# Fitting a minibinder to an Aha1-like domain

The binder covers an exposed β-strand edge, a short loop and neighbouring helices that mix hydrophobic and acidic side chains. This surface belongs to the target, Activator of Hsp90 ATPase homologue 1/2-like C-terminal domain-containing protein.

Target sequence: MYVVLDRIFRAPIEEVWSYFSRSPRLAQWIGEYTGTPSTGAVRFRMNQEGENAEWENVAILLCDAPHRLHVDVGRSLCALVMYVHLTEASGNTTVTFGQRMQSLSEEEANMGVGWDFYLDRLVAAHDDKTPPDWLEHYKTLCRELDHDLRAERLSAQQRR

Starting 64-residue binder: MSEKKYRVIVEHDGKEYEYSSPKAADLFNIRRRYFQFLKENPEEAKDVTIEDFVLMLAKEQAAQ

A model of the two together, with the target as the first chain:
Amino acid sequence: MYVVLDRIFRAPIEEVWSYFSRSPRLAQWIGEYTGTPSTGAVRFRMNQEGENAEWENVAILLCDAPHRLHVDVGRSLCALVMYVHLTEASGNTTVTFGQRMQSLSEEEANMGVGWDFYLDRLVAAHDDKTPPDWLEHYKTLCRELDHDLRAERLSAQQRR
Amino acid sequence: MSEKKYRVIVEHDGKEYEYSSPKAADLFNIRRRYFQFLKENPEEAKDVTIEDFVLMLAKEQAAQ
Repeated sequence: MYVVLDRIFRAPIEEVWSYFSRSPRLAQWIGEYTGTPSTGAVRFRMNQEGENAEWENVAILLCDAPHRLHVDVGRSLCALVMYVHLTEASGNTTVTFGQRMQSLSEEEANMGVGWDFYLDRLVAAHDDKTPPDWLEHYKTLCRELDHDLRAERLSAQQRR
Repeated sequence: MSEKKYRVIVEHDGKEYEYSSPKAADLFNIRRRYFQFLKENPEEAKDVTIEDFVLMLAKEQAAQ
């Protein structure tokens, strides 16, 4: 089972791909890496999660530039497998991010919320706009969840 | 703003099925809906996994 998130960019595929393949551009929205991807792994560090984020091993399962990147983040034996696929049509590039999920556990859902936020940061970085704020992102999600729960309670009451 | 699409993709019998929403909350609320489905359908749902539930959601959405 995969959770999949899409973003559309008005840009050539090679430009969008550089935000995944070049460490300085990746660092604009999520983090930086060191090492040589062609060896099959890199060392990666988040740069948005505090000054003392740890370097993690990231296995490169597939790299078919500029279209596909599949990775496994080395901290988890549960194979934290993720992919990015890029397709180009009519001057637009679609980024499709997928993360493997086992049960949509609360932890897995929280990671999906995190990736939704970081993909918004990617869009902001590409568009040279103010990055989104995590607290505002979280508040928006909470408002949507509360609205859905209220609607469900009202529906259940009307059926009684 | 432009259309955001949040998807869950499940495989069943070698085929891919998709449940999607324009709202992040709908996607991340699937687990809560699954447990509510189990509560409301105790005999019918006793062997239904969360993957089976997502497959049901995907098929229902495709039929609309």

All structures and binding outcomes here are predicted, not measured. Each step mutates the current lead, initially the starting binder, and only improvements carry forward.

## The strand edge and its neighbouring helices

Does the I9→F + E51→M variant hold the target more tightly? Seemingly not; its predicted grip loosens. On the binder's strand, F9 keeps the backbone bond to target Y2 and adds packing there, while M51, in the second helix, still touches target M1. Binder Y6 loses its hydrogen bond to target D116, which may outweigh the added packing.

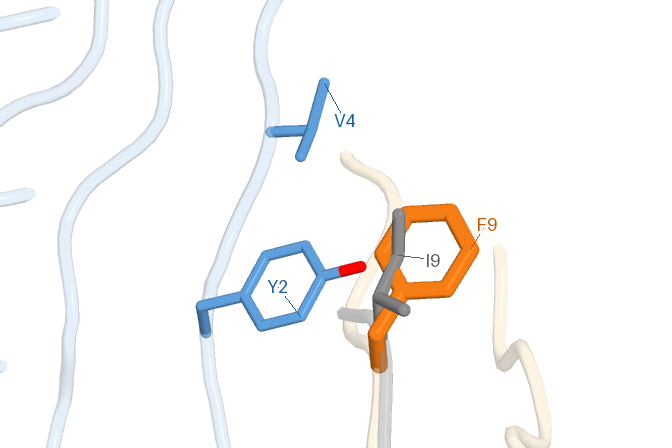
I9→F beside target Y2 and V4, with the old side chain gray, the new one orange and target residues blue. These views use one predicted model apiece and draw its polar contacts as dashes; the discussion ignores those that don't recur across predictions.

Does S2→P + Q36→R do anything to binding? Yes, it strengthens predicted binding, and both mutations carry forward. Loop position 2 makes no lasting contact either way. In the first helix, R36 forms a salt bridge to target E152 that glutamine cannot, the likelier source of the gain.

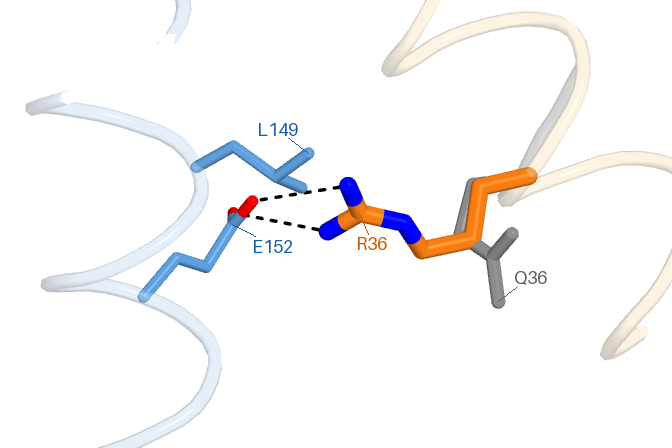
Q36→R beside target L149 and E152.

What verdict does R31→E + I50→Y earn? Very unfavourable; computed binding drops sharply. Binder R31 lies along target residues 104–106 and hydrogen-bonds to their backbone, whereas glutamate touches only S105 and may be repelled by E106. Binder Y50 gains a bond to target S103 but abandons L104.

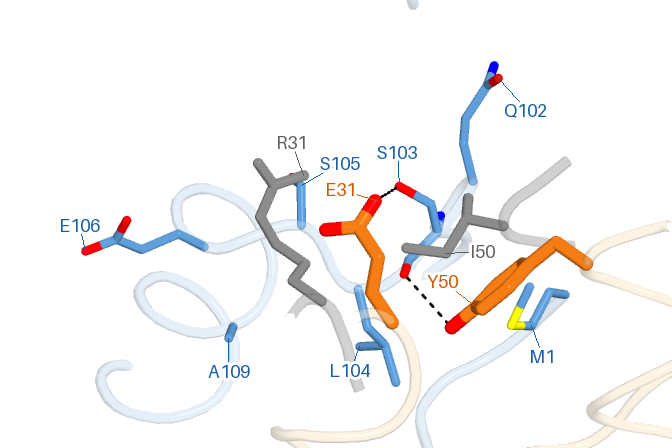
R31→E + I50→Y around target S103, L104, S105 and E106.

Is K4→E + R7→F expected to keep, gain or lose binding? It is predicted to lose some. The binder's strand gives up salt bridges to target D120 and D6. Although E4 pairs with target R7, it also sits near target D116 and D120, probably an uncomfortable place for another acid.

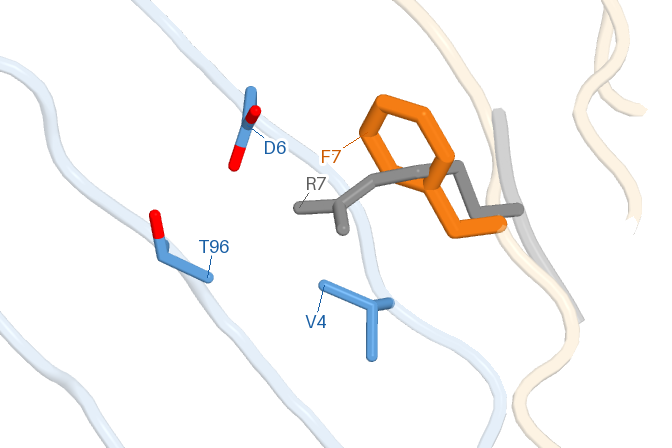
R7→F beside target V4 and D6.

Would V8→M + A25→S + R36→M make a stronger or weaker candidate? Weaker, the prediction suggests. Binder M8 extends its packing to target V3 and L104, and S25 adds hydrogen bonds to target E144 and D148. These apparently cannot offset the losses, which include binder R36's bridge to target E152.

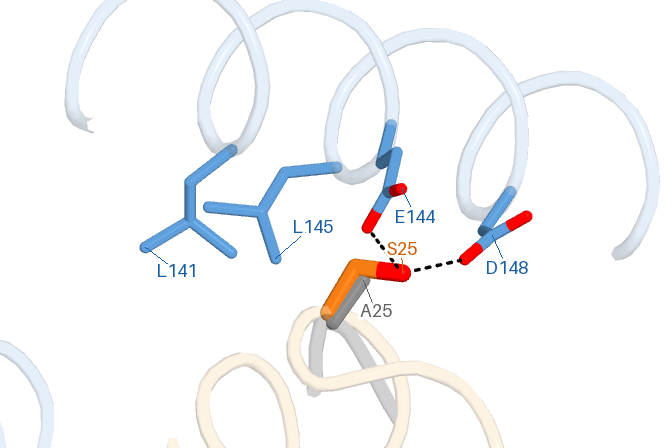
A25→S beside target E144, L145 and D148.

Would discarding I9→V + K23→R mean missing a better binder? Yes; predicted binding improves, and this becomes the current lead. Binder V9 preserves the contacts with target Y2 and V4. Loop residue R23 keeps the bridge to target D148 and also rests against E144, so arginine's broader tip may help.

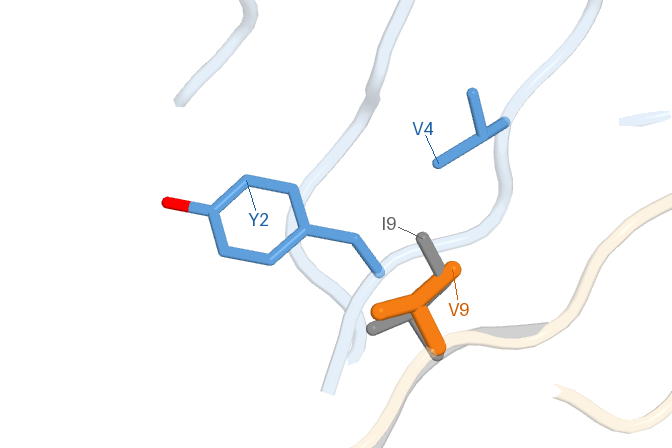
I9→V beside target Y2 and V4.

## Along the binder's first helix and strand

Does N29→A + I30→V tighten the hold? Seemingly not; the modelled grip stays similar. Binder V30 meets target L104 as isoleucine does, while A29 gives up a hydrogen bond to target D148. Binder R36's bridge also disappears, suggesting that neither polar link is indispensable here.

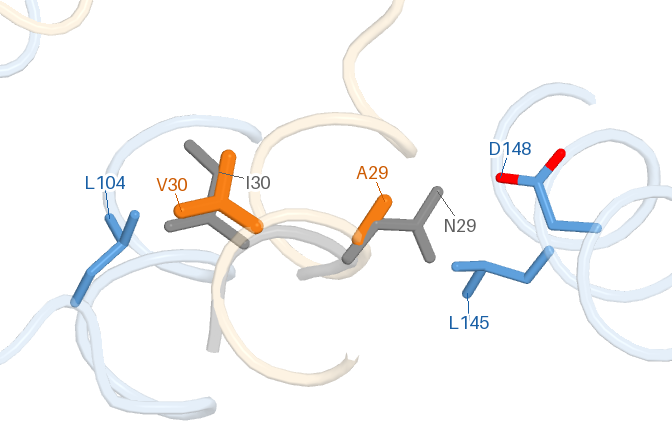
N29→A + I30→V beside target L104, L145 and D148.

Does A25→N + D26→F + E51→K change binding at all? Not really; it is predicted to be neutral. Binder N25 hydrogen-bonds to target D148, and F26 removes a like charge near that acid without finding a partner. Binder K51 largely lets go of target M1, so gains and losses may cancel.

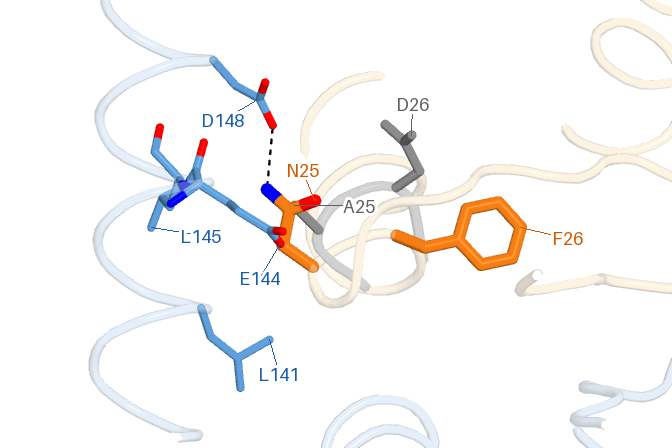
A25→N + D26→F beside target E144, L145 and D148.

How should R7→S + L27→V + N41→H be judged? Favourably; computed binding rises, and all three join the current lead. Binder S7 keeps the backbone bond to target V4 but loses the bridge to D6. Binder V27 leaves target V3, and loop position 41 remains out of contact. A new backbone bond between binder K5 and target D6 may help by extending the strand pairing, though the mutated side chains' contacts do not explain the gain.

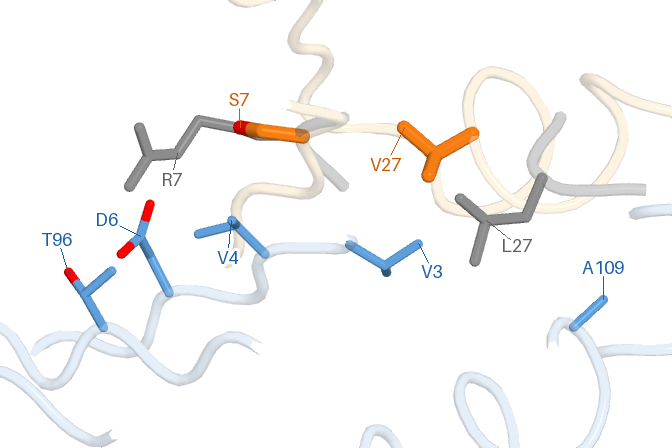
R7→S + L27→V beside target V3, V4 and D6.

Should N29→M + R31→Y keep, gain or lose binding? It is expected to lose a great deal. In the current lead, N29 and R31 hydrogen-bond to the backbone of target L145 and S103, respectively. Both replacements still touch the target but make neither bond, and packing against target L149 and L104 disappears. Bulk seems a poor substitute for these polar anchors.

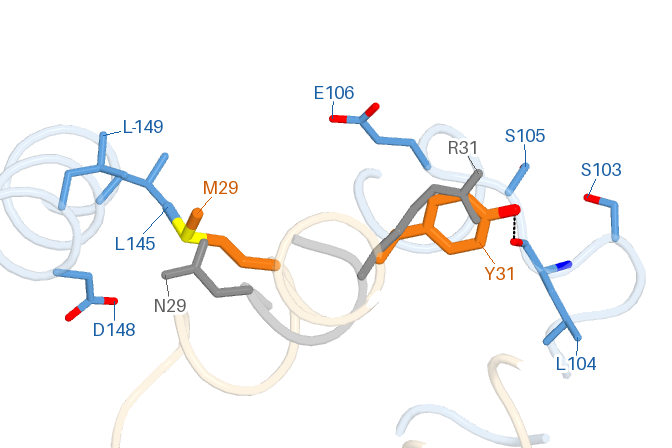
N29→M + R31→Y beside target S103, S105, E106, L145 and L149.

Is F28→T + R36→H a stronger or weaker candidate? Far weaker by prediction, with no reliable placement on the target. Binder F28 normally spans target G112, V113, D116, L141 and L145, while R36 pairs with target E152. Small threonine and mostly uncharged histidine probably cannot fill those roles, but their contacts cannot be assigned.

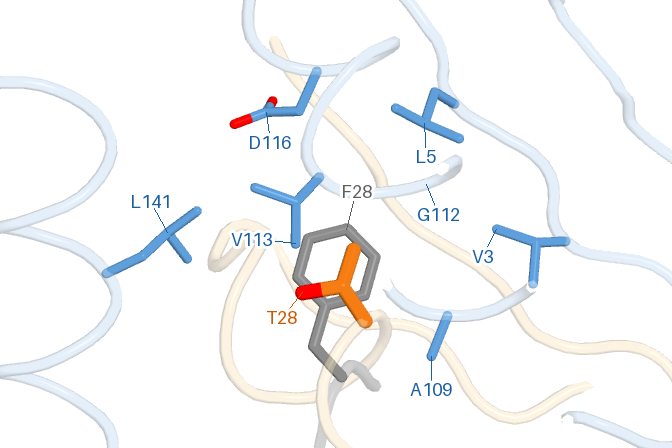
F28→T with target G112, V113, D116 and L141.

## Backbone pairing and flanking charges

Would skipping P2→L + K5→V + R32→M overlook a better binder? No; predicted binding declines. Binder L2 finds no stable partner, and V5 loses the backbone bond to target D6. Binder M32 retains packing against target L149 but cannot bridge to E106. Either missing polar link could matter.

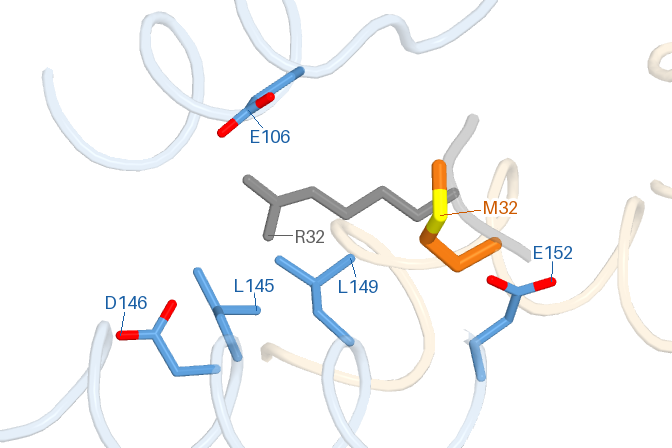
R32→M beside target E106 and L149.

Does K5→Y + I50→N grip the target more firmly? Apparently not; the modelled hold loosens. Binder Y5 preserves the contacts with target D6. Binder N50 trades packing against target S103 and L104 for a hydrogen bond to the S103 backbone, suggesting that position 50 is better kept hydrophobic.

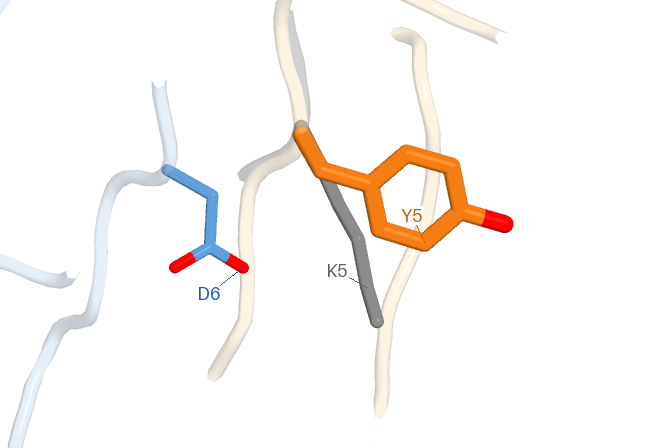
K5→Y beside target D6.

Does K4→R + E51→K affect binding? Yes, it weakens predicted binding. Binder R4 reproduces lysine's contacts, including the bridge to target D120, while K51 loses target M1. Since E51→K also appears in a neutral step, the cause remains uncertain.

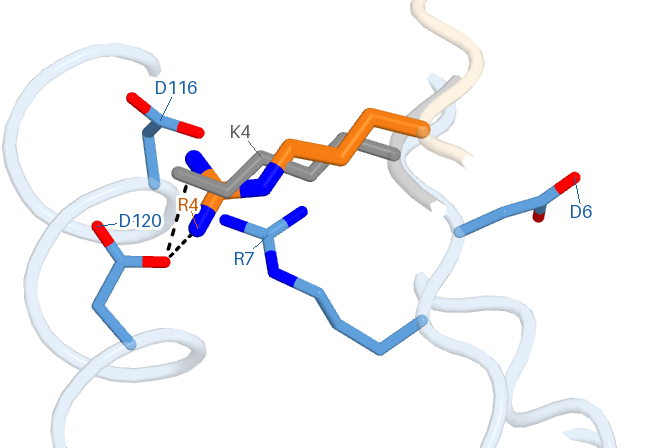
K4→R beside target R7, D116 and D120.

## Between the target's helices

What is the verdict on F28→I + R32→H? Strongly unfavourable; computed binding falls steeply. Binder I28 reaches only target A109 and V113, no longer spanning across to L141 and L145. Binder H32 stays against target L149 but loses the E106 bridge, probably compounding the poorer fit.

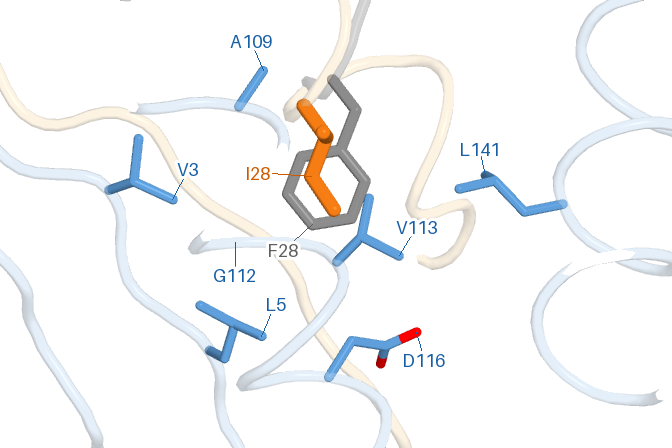
F28→I beside target A109, V113 and L141.

Is S7→V + N29→I + R36→H likely to keep, gain or lose binding? A large loss is predicted. Binder V7 maintains the strand pairing, which points toward the helix mutations. There, I29 cannot hydrogen-bond to the backbone of target L145, and H36 loses target E152. Binder F28 also slips away from target D116 and L141.

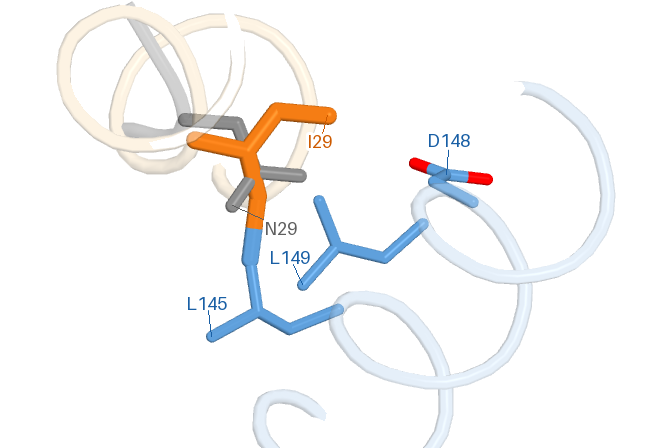
N29→I beside target L145, D148 and L149.

Would F28→A + E51→F be stronger or weaker? Much weaker, according to the prediction. Binder F51 still touches target M1, but A28 merely grazes target L145, probably leaving the ring's pocket empty. Neighbouring binder N29 also loses its bond to the target's backbone.

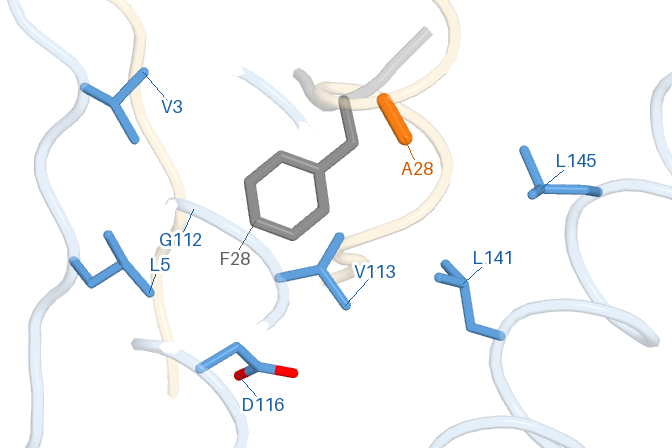
F28→A beside target V113, L141 and L145.

Would leaving out F28→L + R36→P sacrifice a better binder? No; expected binding declines. Binder L28 retains target G112 and V113 but misses D116, L141 and L145, so hydrophobicity alone seems insufficient. Binder P36 loses the bridge to target E152 and may strain its own helix.

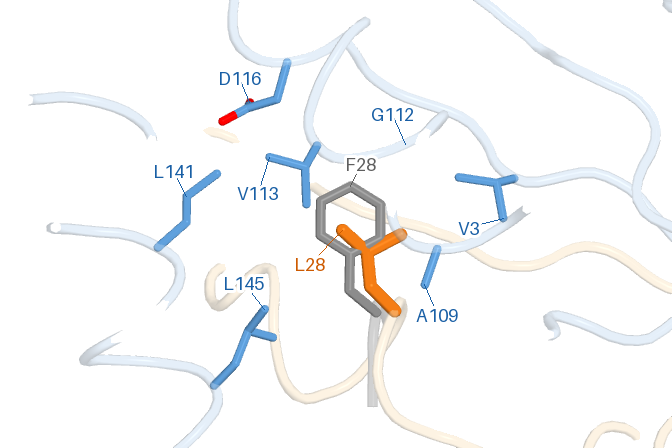
F28→L beside target G112, V113, L141 and L145.

## The whole interface

The best design carries S2→P + R7→S + I9→V + K23→R + L27→V + Q36→R + N41→H. It is predicted to bind far better than the start, with a confidently modelled interface.

Its sequence: MPEKKYSVVVEHDGKEYEYSSPRAADVFNIRRRYFRFLKEHPEEAKDVTIEDFVLMLAKEQAAQ

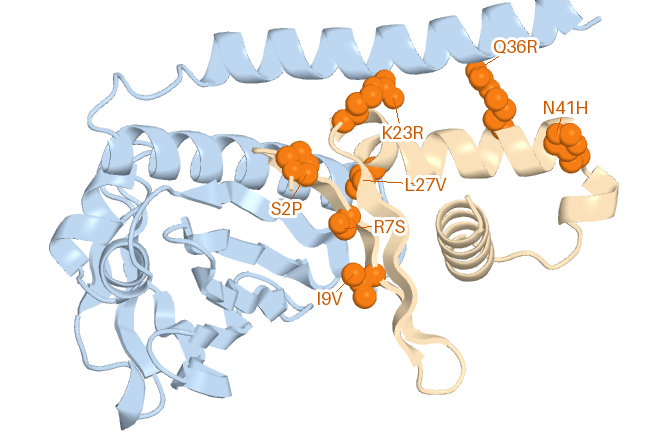
The final complex, with the target pale blue, the binder pale orange and side chains that differ from the start as orange spheres.

The predictions favor a binder strand whose positions 5, 7 and 9 pair through their backbone with target D6, V4 and Y2. Small side chains suffice at 7 and 9. Alongside, binder K4 and Y6 meet target D120 and D116.

On the first helix, they favor phenylalanine at 28 to span the target's helices, with N29 and R31 donating hydrogen bonds to the target's backbone. Arginines at binder 23, 32 and 36 complement target D148, E106 and E152, and aliphatic I50 covers target L104.

They disfavor smaller side chains at binder 28, acids at 4 or 31, bulky hydrophobics at 29, tyrosine or asparagine at 50, and replacing the arginines at 31, 32 or 36. Because every step combines mutations, each of these single-position preferences remains an inference.